Changes to a minibinder against GrpE

The target was the protein GrpE from Gracilibacteria bacterium.

Target sequence: MSENHDKEEILEEELMQEAEEVVADLEESEEAQLDEEITVSGDDELTKLKDLLARNQADYENFKKRTQRDKEDMIFFLKGDIFKKILPRLDDLERIIKNTPEDQKTQALFEGVVALEKTLKKDINSFGIQKFESKGCTINPERHDVMTQVPGEEGIIIDEFESGYMLGDRVLRVAKVVAGNGL

Starting minibinder sequence: MIEYLRRFQAITAAARRVIRDPNSSPEQKELARQLVRVGKAAAKDYEKYVEELKRRLFGPRYQ

A model of the two together, with the target as the first chain:
Amino acid sequence: MSENHDKEEILEEELMQEAEEVVADLEESEEAQLDEEITVSGDDELTKLKDLLARNQADYENFKKRTQRDKEDMIFFLKGDIFKKILPRLDDLERIIKNTPEDQKTQALFEGVVALEKTLKKDINSFGIQKFESKGCTINPERHDVMTQVPGEEGIIIDEFESGYMLGDRVLRVAKVVAGNGL
Amino acid sequence: MIEYLRRFQAITAAARRVIRDPNSSPEQKELARQLVRVGKAAAKDYEKYVEELKRRLFGPRYQ
Repeated sequence: MSENHDKEEILEEELMQEAEEVVADLEESEEAQLDEEITVSGDDELTKLKDLLARNQADYENFKKRTQRDKEDMIFFLKGDIFKKILPRLDDLERIIKNTPEDQKTQALFEGVVALEKTLKKDINSFGIQKFESKGCTINPERHDVMTQVPGEEGIIIDEFESGYMLGDRVLRVAKVVAGNGL
Repeated sequence: MIEYLRRFQAITAAARRVIRDPNSSPEQKELARQLVRVGKAAAKDYEKYVEELKRRLFGPRYQ
């Protein structure tokens, strides 16, 4: 078991596949067991068996529903955690794109960077993570971390150092911004 | 997560080829070096994620 710790470093995909396989195996076993019980005979025995089968079927269906919901919740939180960890690398790609001189934007490696950044944005958007715009908005402490102040309209965000992201109605990462000081 | 790592590995490999190519300009090599650094950071993020996942799935339930 100790040498299998490295093999127990389960990649997210493998963990999810194992969970799905266990659930499927349990469902097959329960269905086969129920079919076997139906073959019992006897009038009073048959009635008691039918009542037991009905109760077991209800318990099985409730277990299935709860297990499926728990799996979906786990996958949702795991994906949220993964995408939150990707955000700094997405920031790095956006910075490279912004800071690459125009005469270097025709090289194949730069096109690869743009394609990667676009793909990662698409992936996080498809999961429900969206960048929120901060420039020109009023400071909201739940969404913004004001790093410094510069001349500009008081209480209004002038620029953004780091993008903020929402997952649904939750703030996944606050934006790091520069606010106006009223001067 | 495996797909995320593979994408960064692919662009990192392409970046290393640019660095090794004697025909690459200094500006091309600078872009490539930035991408290698980002790819290394992405690999470290993945390692930290796997360790955290192990802790959440196996750690508290066995204590």

All structures and shifts in binding described here were computed, and none was measured.

Round 1. With Tyr4Phe/Val38Ile/Tyr49Phe in the binder, binding was predicted to be poorer than for the starting design. Originally, binder Tyr4 lay against target Ile86, Val38 against target Asp92, and Tyr49 against target Glu12, Ile82 and Lys85. The variant settled elsewhere on the target, with its Phe4 at Asp59, Asn62 and Phe63, its Ile38 at Asn56, Gln57 and Tyr60, and its Phe49 at Thr67 and Lys71. Removing two hydroxyls and adding a carbon is modest chemistry, and the contacts did not explain such a move. The starting design remained the running best.

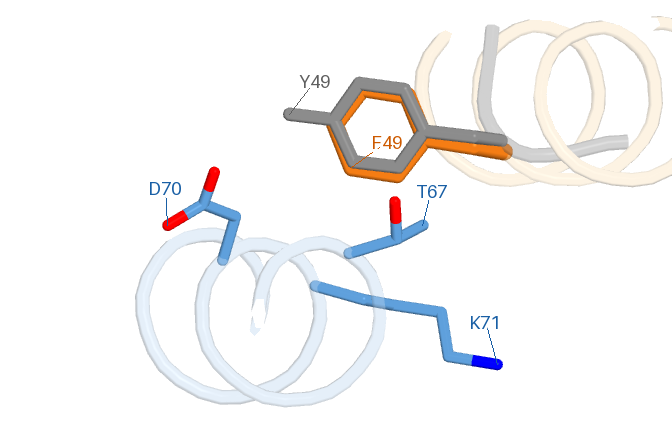
Tyr49Phe near target Thr67, Asp70 and Lys71, with the earlier binder overlaid on the new pose, the old side chain in gray, the new one in orange and target residues in blue. Throughout, dashed lines are the polar contacts of just the one model drawn; the text goes by what most predictions agree on, which may be fewer bonds.

Round 2. When it came to Val50Ala/Lys54Gln, predicted binding stayed about where it was. Both positions lay on the binder's second helix, where Val50 only grazed target Leu11 and Lys54 had no lasting partner. Neither replacement made a steady contact. Trimming one side chain and neutralizing the other probably mattered little because both sat outside the main interface. The changes were not kept.

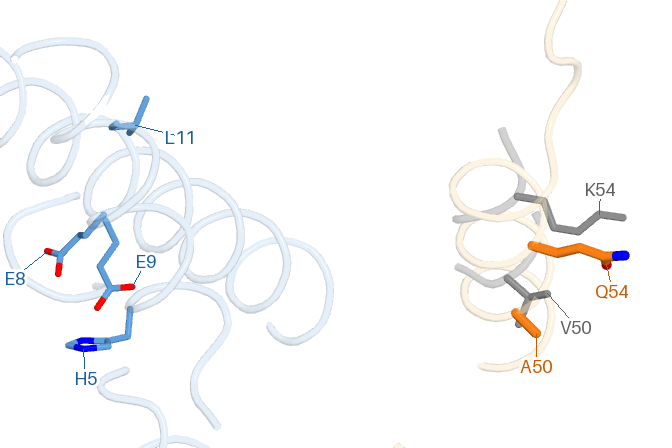
Lys54Gln and Val50Ala, shown with target His5, Glu8, Glu9 and Leu11.

Round 3. Given Leu31Ala/Tyr46Asp/Leu53Ala, the binder was expected to bind far worse. On its second helix, Leu31 had nestled against target Gln107, Leu109 and Phe110, and Leu53 against target Leu15, while Tyr46 had made no regular contact. The variant could not be placed reliably, so there were no new contacts to read. Cutting two leucines back to alanine plausibly removed useful hydrophobic surface, although aspartate, a poor helix former, could also have unsettled the binder itself. The set was discarded.

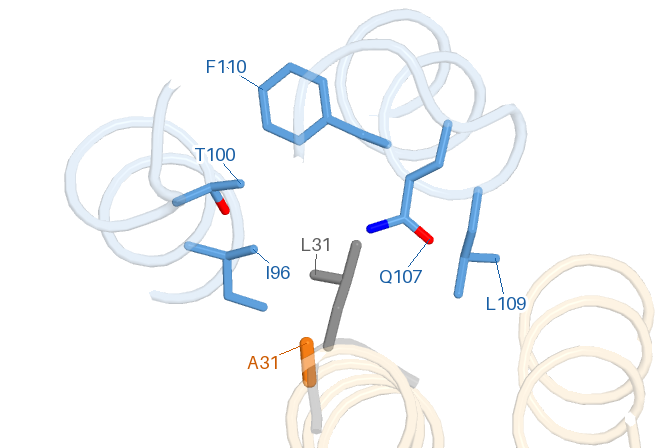
Leu31Ala overlaid on the earlier pose, among target Ile96, Gln107, Leu109 and Phe110.

Round 4. Glu27Gly/Leu57Asp was predicted to be an improvement. These positions sat at opposite ends of the binder's second helix. Glu27 had rested on target Gln104, which Gly27 only brushed, and Leu57 had rested on target Leu15, whereas Asp57 just reached target Leu11. Elsewhere, binder Met1, Arg7 and Tyr49 lost touch with target Ile82, Thr119 and Glu12, respectively. Such losses did not explain the gain, though they suggested that those contacts were dispensable. Both changes went forward in the new running best.

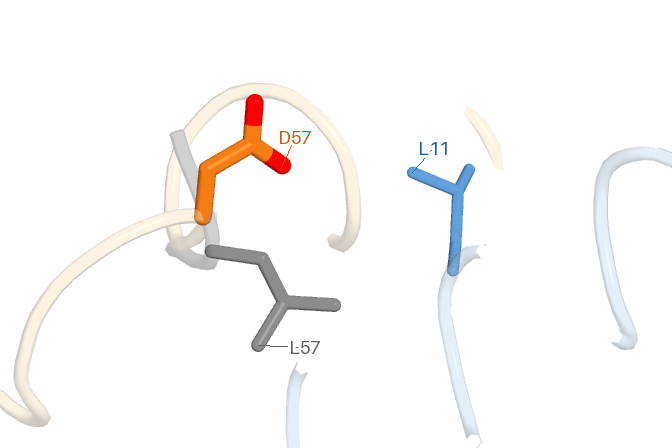
Leu57Asp beside target Leu11, with the earlier binder overlaid on the new pose.

Round 5. Set against the running best, the Arg6Tyr/Ala41Gly/Ala42Glu variant was modelled as binding far more weakly. Binder Arg6, on the first helix, had touched target His5, and both alanines, on the second, had sat against target Arg89. No dependable arrangement emerged for the variant. A glutamate beside an arginine looks attractive, but there may have been too little room for it here, and glycine in mid-helix could have loosened the backbone. Neither effect could be separated from that of the new tyrosine, and nothing was kept.

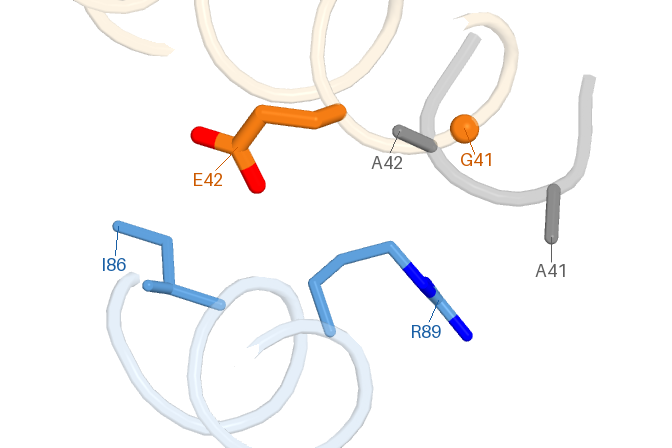
Ala42Glu and Ala41Gly, shown with target Ile86 and Arg89.

Round 6. The binder bearing Arg7Gln/Ala32Ile/Arg56Tyr was predicted to engage the target much less tightly than the running best did. Binder Arg7, on the first helix, had lain along target Leu116 and formed a salt bridge with target Asp123. On the second helix, Ala32 and Arg56 had only skimmed target Leu109 and Leu15, respectively. The variant's position was uncertain. Glutamine may have been too short and polar to cover the target leucine well, or the branched isoleucine may have crowded a space that suited alanine. The running best stood.

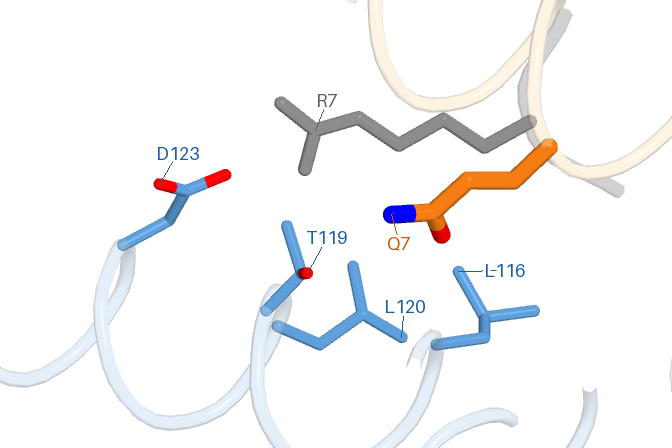
Arg7Gln superimposed on the earlier pose, with target Leu116, Thr119, Leu120 and Asp123.

Round 7. With Arg7Gly/Gln28Asn/Val38Tyr, binding was computed to be far poorer. The changes affected binder Arg7 at target Leu116 and Asp123, Gln28 at target Gln107, and Val38 at target Asp92, and the resulting complex was too uncertain to interpret. Each offered a possible cause. Glycine removed a packing side chain and tends to weaken helices, asparagine shortened the reach of the amide, and tyrosine put a large ring where a compact residue had fitted. None went forward.

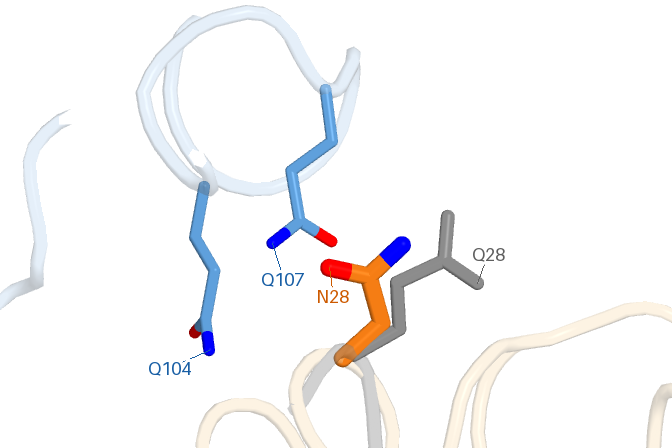
Gln28Asn superimposed on the earlier pose, beside target Gln104 and Gln107.

Round 8. As for Ile11Tyr/Gly27Asn/Asp57Asn, predicted binding got much worse. Binder Ile11, on the first helix, had fitted against target Gly112, Val113 and Leu116, while Gly27 and Asp57 had made only glancing contacts with target Gln104 and Leu11. The variant bound in a different orientation in the model, with none of the new residues steadily touching the target. A glycine in a target helix leaves a shallow hollow, and this one plausibly suited isoleucine better than a long, hydroxyl-tipped ring. That change was not tested alone, however, and all three were dropped.

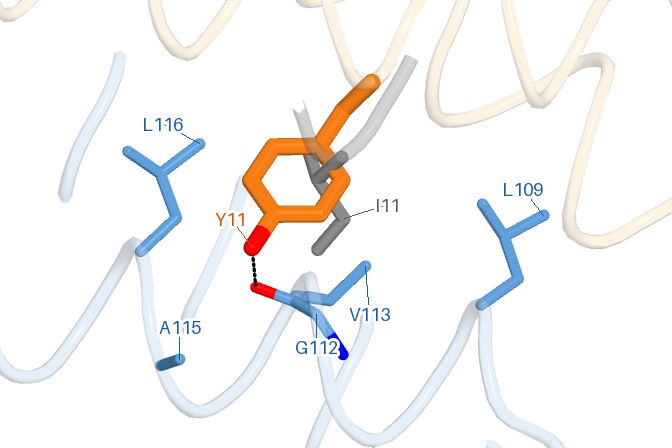
Ile11Tyr, shown with target Leu109, Gly112, Val113, Ala115 and Leu116.

Round 9. Once Tyr4His/Leu31Tyr/Gln34Leu was introduced, the binder was expected to bind far worse. Binder Tyr4 had covered target Ile86, Leu120 and Asp123, Leu31 had occupied its site at target Gln107, Leu109 and Phe110, and Gln34 had leaned on target Ile96. The variant found no convincing placement. Histidine offered a smaller, more polar ring to a largely hydrophobic patch, and tyrosine may have overfilled the leucine's site. Leucine beside target Ile96 was chemically reasonable, but its own effect could not be seen. The running best was unchanged.

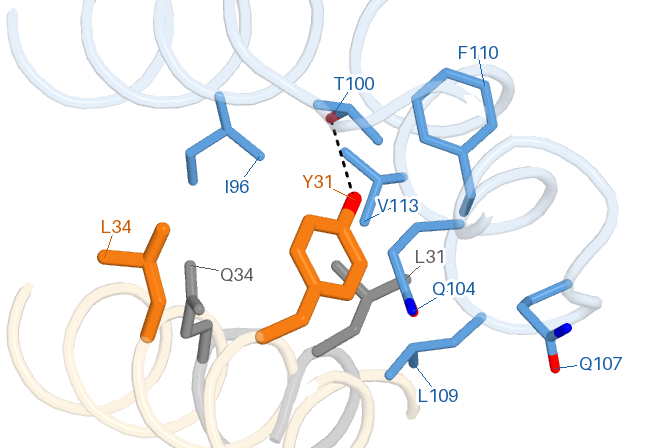
Leu31Tyr and Gln34Leu, shown with target Ile96, Thr100, Gln107, Leu109 and Phe110.

Round 10. Leu35Ile/Val38Leu was, by prediction, a wash. In the middle of the binder's second helix, Leu35 had touched target Ile96, Leu109 and Val113, and Ile35 held only the latter two. Leu38 reached further than valine had, adding target Arg89 and Leu93 to Asp92, and binder Asp45 gained packing against Arg89. The gains and the loss may have cancelled, or both positions may simply have tolerated similar aliphatic side chains. The pair was not adopted.

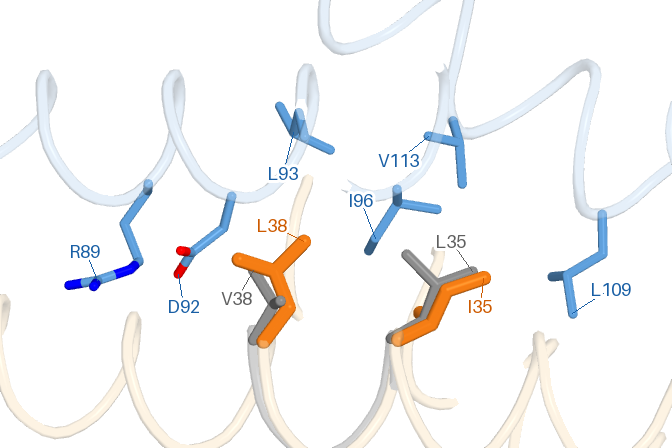
Val38Leu and Leu35Ile, shown with target Arg89, Asp92, Leu93, Ile96, Leu109 and Val113.

Round 11. Compared with the running best, the Leu31Glu/Val38Tyr variant was predicted to bind more weakly. Binder position 31 left target Gln107, Leu109 and Phe110 for target Leu46, and position 38 left target Asp92 for target Leu53, so the binder had moved to another surface. Burying a carboxylate against leucine and phenylalanine is costly, which could have disfavored the original site, as could the bulk of tyrosine. Alanine, tyrosine and glutamate at position 31 had now all accompanied losses, though always alongside other changes. This variant was set aside too.

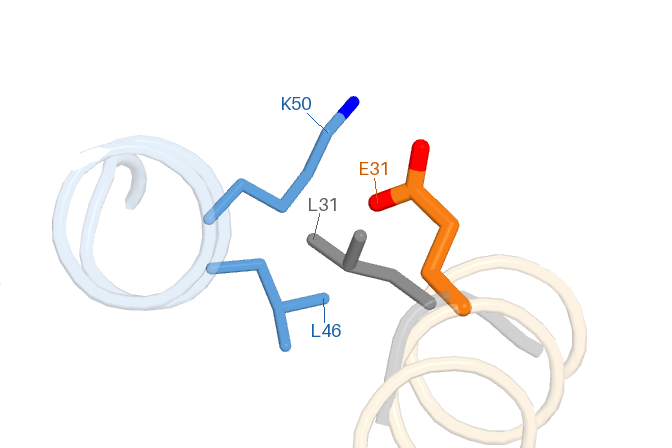
Leu31Glu near target Leu46 and Lys50, with the earlier binder overlaid on the new pose.

Round 12. The binder bearing Ile2Leu/Arg7Met/Arg61Gly was modelled as engaging the target more tightly than the running best did. Binder Met7 gave up the salt bridge to target Asp123, kept the contact with Leu116 and added Thr119. Binder Ile2 had touched target His5 and made a backbone hydrogen bond to Glu8, whereas Leu2 had no lasting partner. Position 61, in the binder's tail, had none before or after, and binder Met1 regained target Ile82. The salt bridge was evidently not essential. A long side chain able to cover target Leu116 may have mattered more, which would also fit the glutamine and glycine variants, although methionine could not be given sole credit. This became the running best.

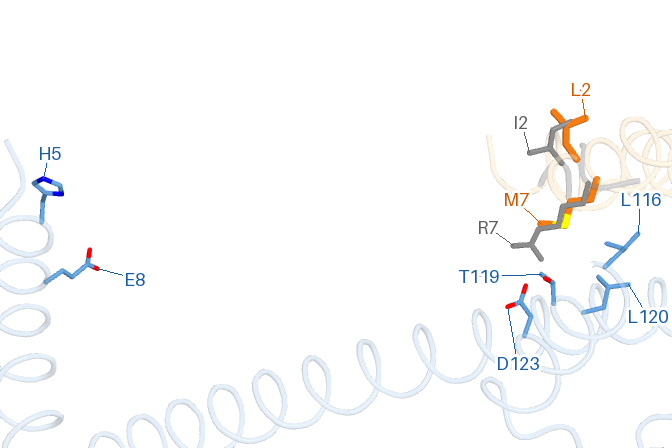
Arg7Met and Ile2Leu, shown with target His5, Glu8, Leu116, Thr119 and Asp123.

Round 13. Leu5Phe/Phe8Trp/Arg56Leu came out as a predicted improvement. On the binder's first helix, Leu5 had made no steady contact, and Phe5 just brushed target Ile86. Phe8 had touched target Arg89, Leu93, Leu116 and Leu120, while the larger Trp8 kept only Leu93 and Leu116. On the second helix, Arg56 had scarcely reached target Asp81, but Leu56 settled against target Leu78 and Lys79. The binder's N-terminus also rearranged. Its Met1 exchanged target Ile82 for Phe83 and Leu120 and gained a backbone hydrogen bond to Asp123, while its Tyr4 let go of target Phe83 and Ile86. The new packing by Leu56 and the deeper seating of Met1 were both plausible sources of the gain. All three changes were carried into the running best.

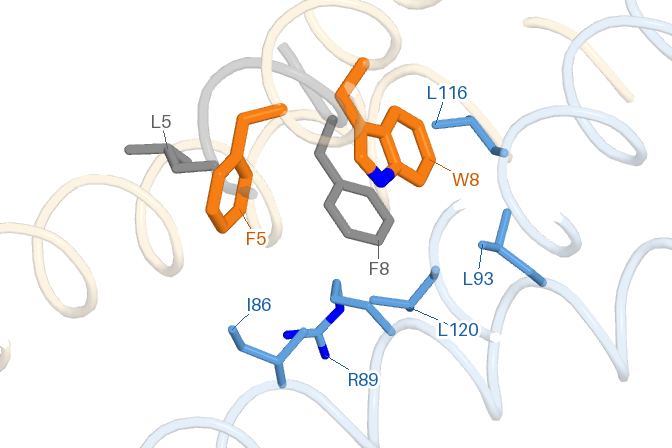
Phe8Trp and Leu5Phe, shown with target Ile86, Arg89, Leu93, Leu116 and Leu120.

Round 14. With Ile11Pro/Leu35Gln, binding was expected to be far poorer. Binder Ile11 had lain on target Gly112 and Leu116, and Leu35 on target Leu109 and Val113, so the two binder helices met the same hydrophobic stripe. No trustworthy complex was obtained for the variant. Proline lacks the amide hydrogen needed within a helix and probably distorted the first one, while glutamine brought a polar group to a nonpolar surface. Either could have done the damage, and neither was kept.

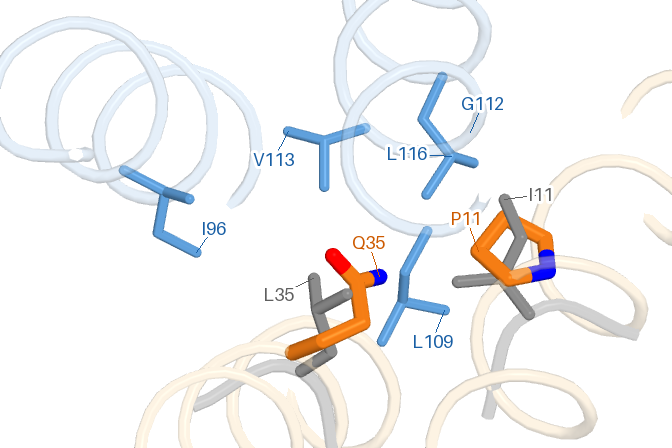
Leu35Gln and Ile11Pro overlaid on the earlier pose, with target Leu109, Gly112, Val113 and Leu116.

Round 15. When it came to Met1Pro/Tyr4Phe/Asp45Arg, predicted binding got much worse. Binder Met1 had sat among target Phe83, Ile86, Leu120 and Asp123, with a backbone hydrogen bond to the aspartate. Binder Tyr4 had covered target Leu116 and Leu120, and Asp45 had formed a salt bridge with target Arg89. The variant could not be positioned with any certainty. Proline would have lost methionine's reach and altered the backbone, and arginine would have put like charges face to face. Tyr4Phe had also appeared in the first round's loss, but was never tried alone. The running best was retained.

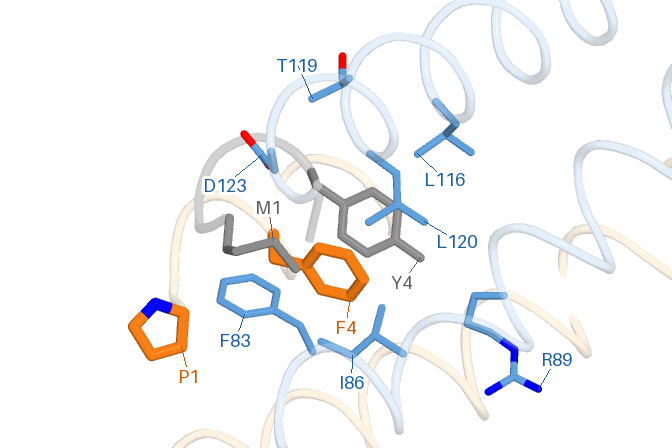
Tyr4Phe and Met1Pro overlaid on the earlier pose, with target Phe83, Ile86, Leu116, Leu120 and Asp123.

The best design overall came from round 13 and carried Ile2Leu/Leu5Phe/Arg7Met/Phe8Trp/Glu27Gly/Arg56Leu/Leu57Asp/Arg61Gly. It was predicted to bind far better than the starting design, and its interface was modelled with confidence.

Final sequence: MLEYFRMWQAITAAARRVIRDPNSSPGQKELARQLVRVGKAAAKDYEKYVEELKRLDFGPGYQ

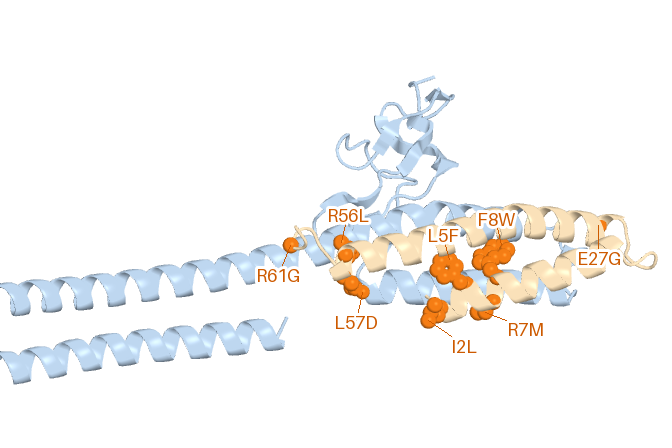
The whole final complex, with the target in pale blue, the binder in pale orange and the side chains that differ from the start as orange spheres.

The predictions favored a binder that laid two intact helices over the target's hydrophobic surface, from Phe83, Ile86 and Leu120 along to Leu109 and Phe110. At the binder's N-terminus and along its first helix, that meant a long, flexible Met1, aromatic rings at positions 4 and 8, methionine at 7 over target Leu116, and isoleucine at 11 against target Gly112, with binder Ala15 and Val18 meeting target Leu109. On the second helix, they favored leucine at 31, medium aliphatic side chains at 35 and 38, and leucine at 56 beside target Leu78 and Lys79. Polar contacts flanked this core. Binder Gln28 made a backbone hydrogen bond to target Gln104, and binder Asp45 paired with target Arg89, with small alanines nearby at binder positions 41 and 42. Binder Arg37 remained close to the like-charged target Arg95, a possible liability that was never tested.

The predictions disfavored sets of changes that put glycine or proline within the contacting stretches of the helices, tyrosine at binder positions 11, 31 or 38, small or polar residues in place of the core leucines, or a positive charge opposite target Arg89. They tolerated changes at peripheral binder positions such as 27, 50, 54, 57 and 61, as well as loss of the salt bridge to target Asp123. Because every round combined changes, each preference for a single position remained an inference.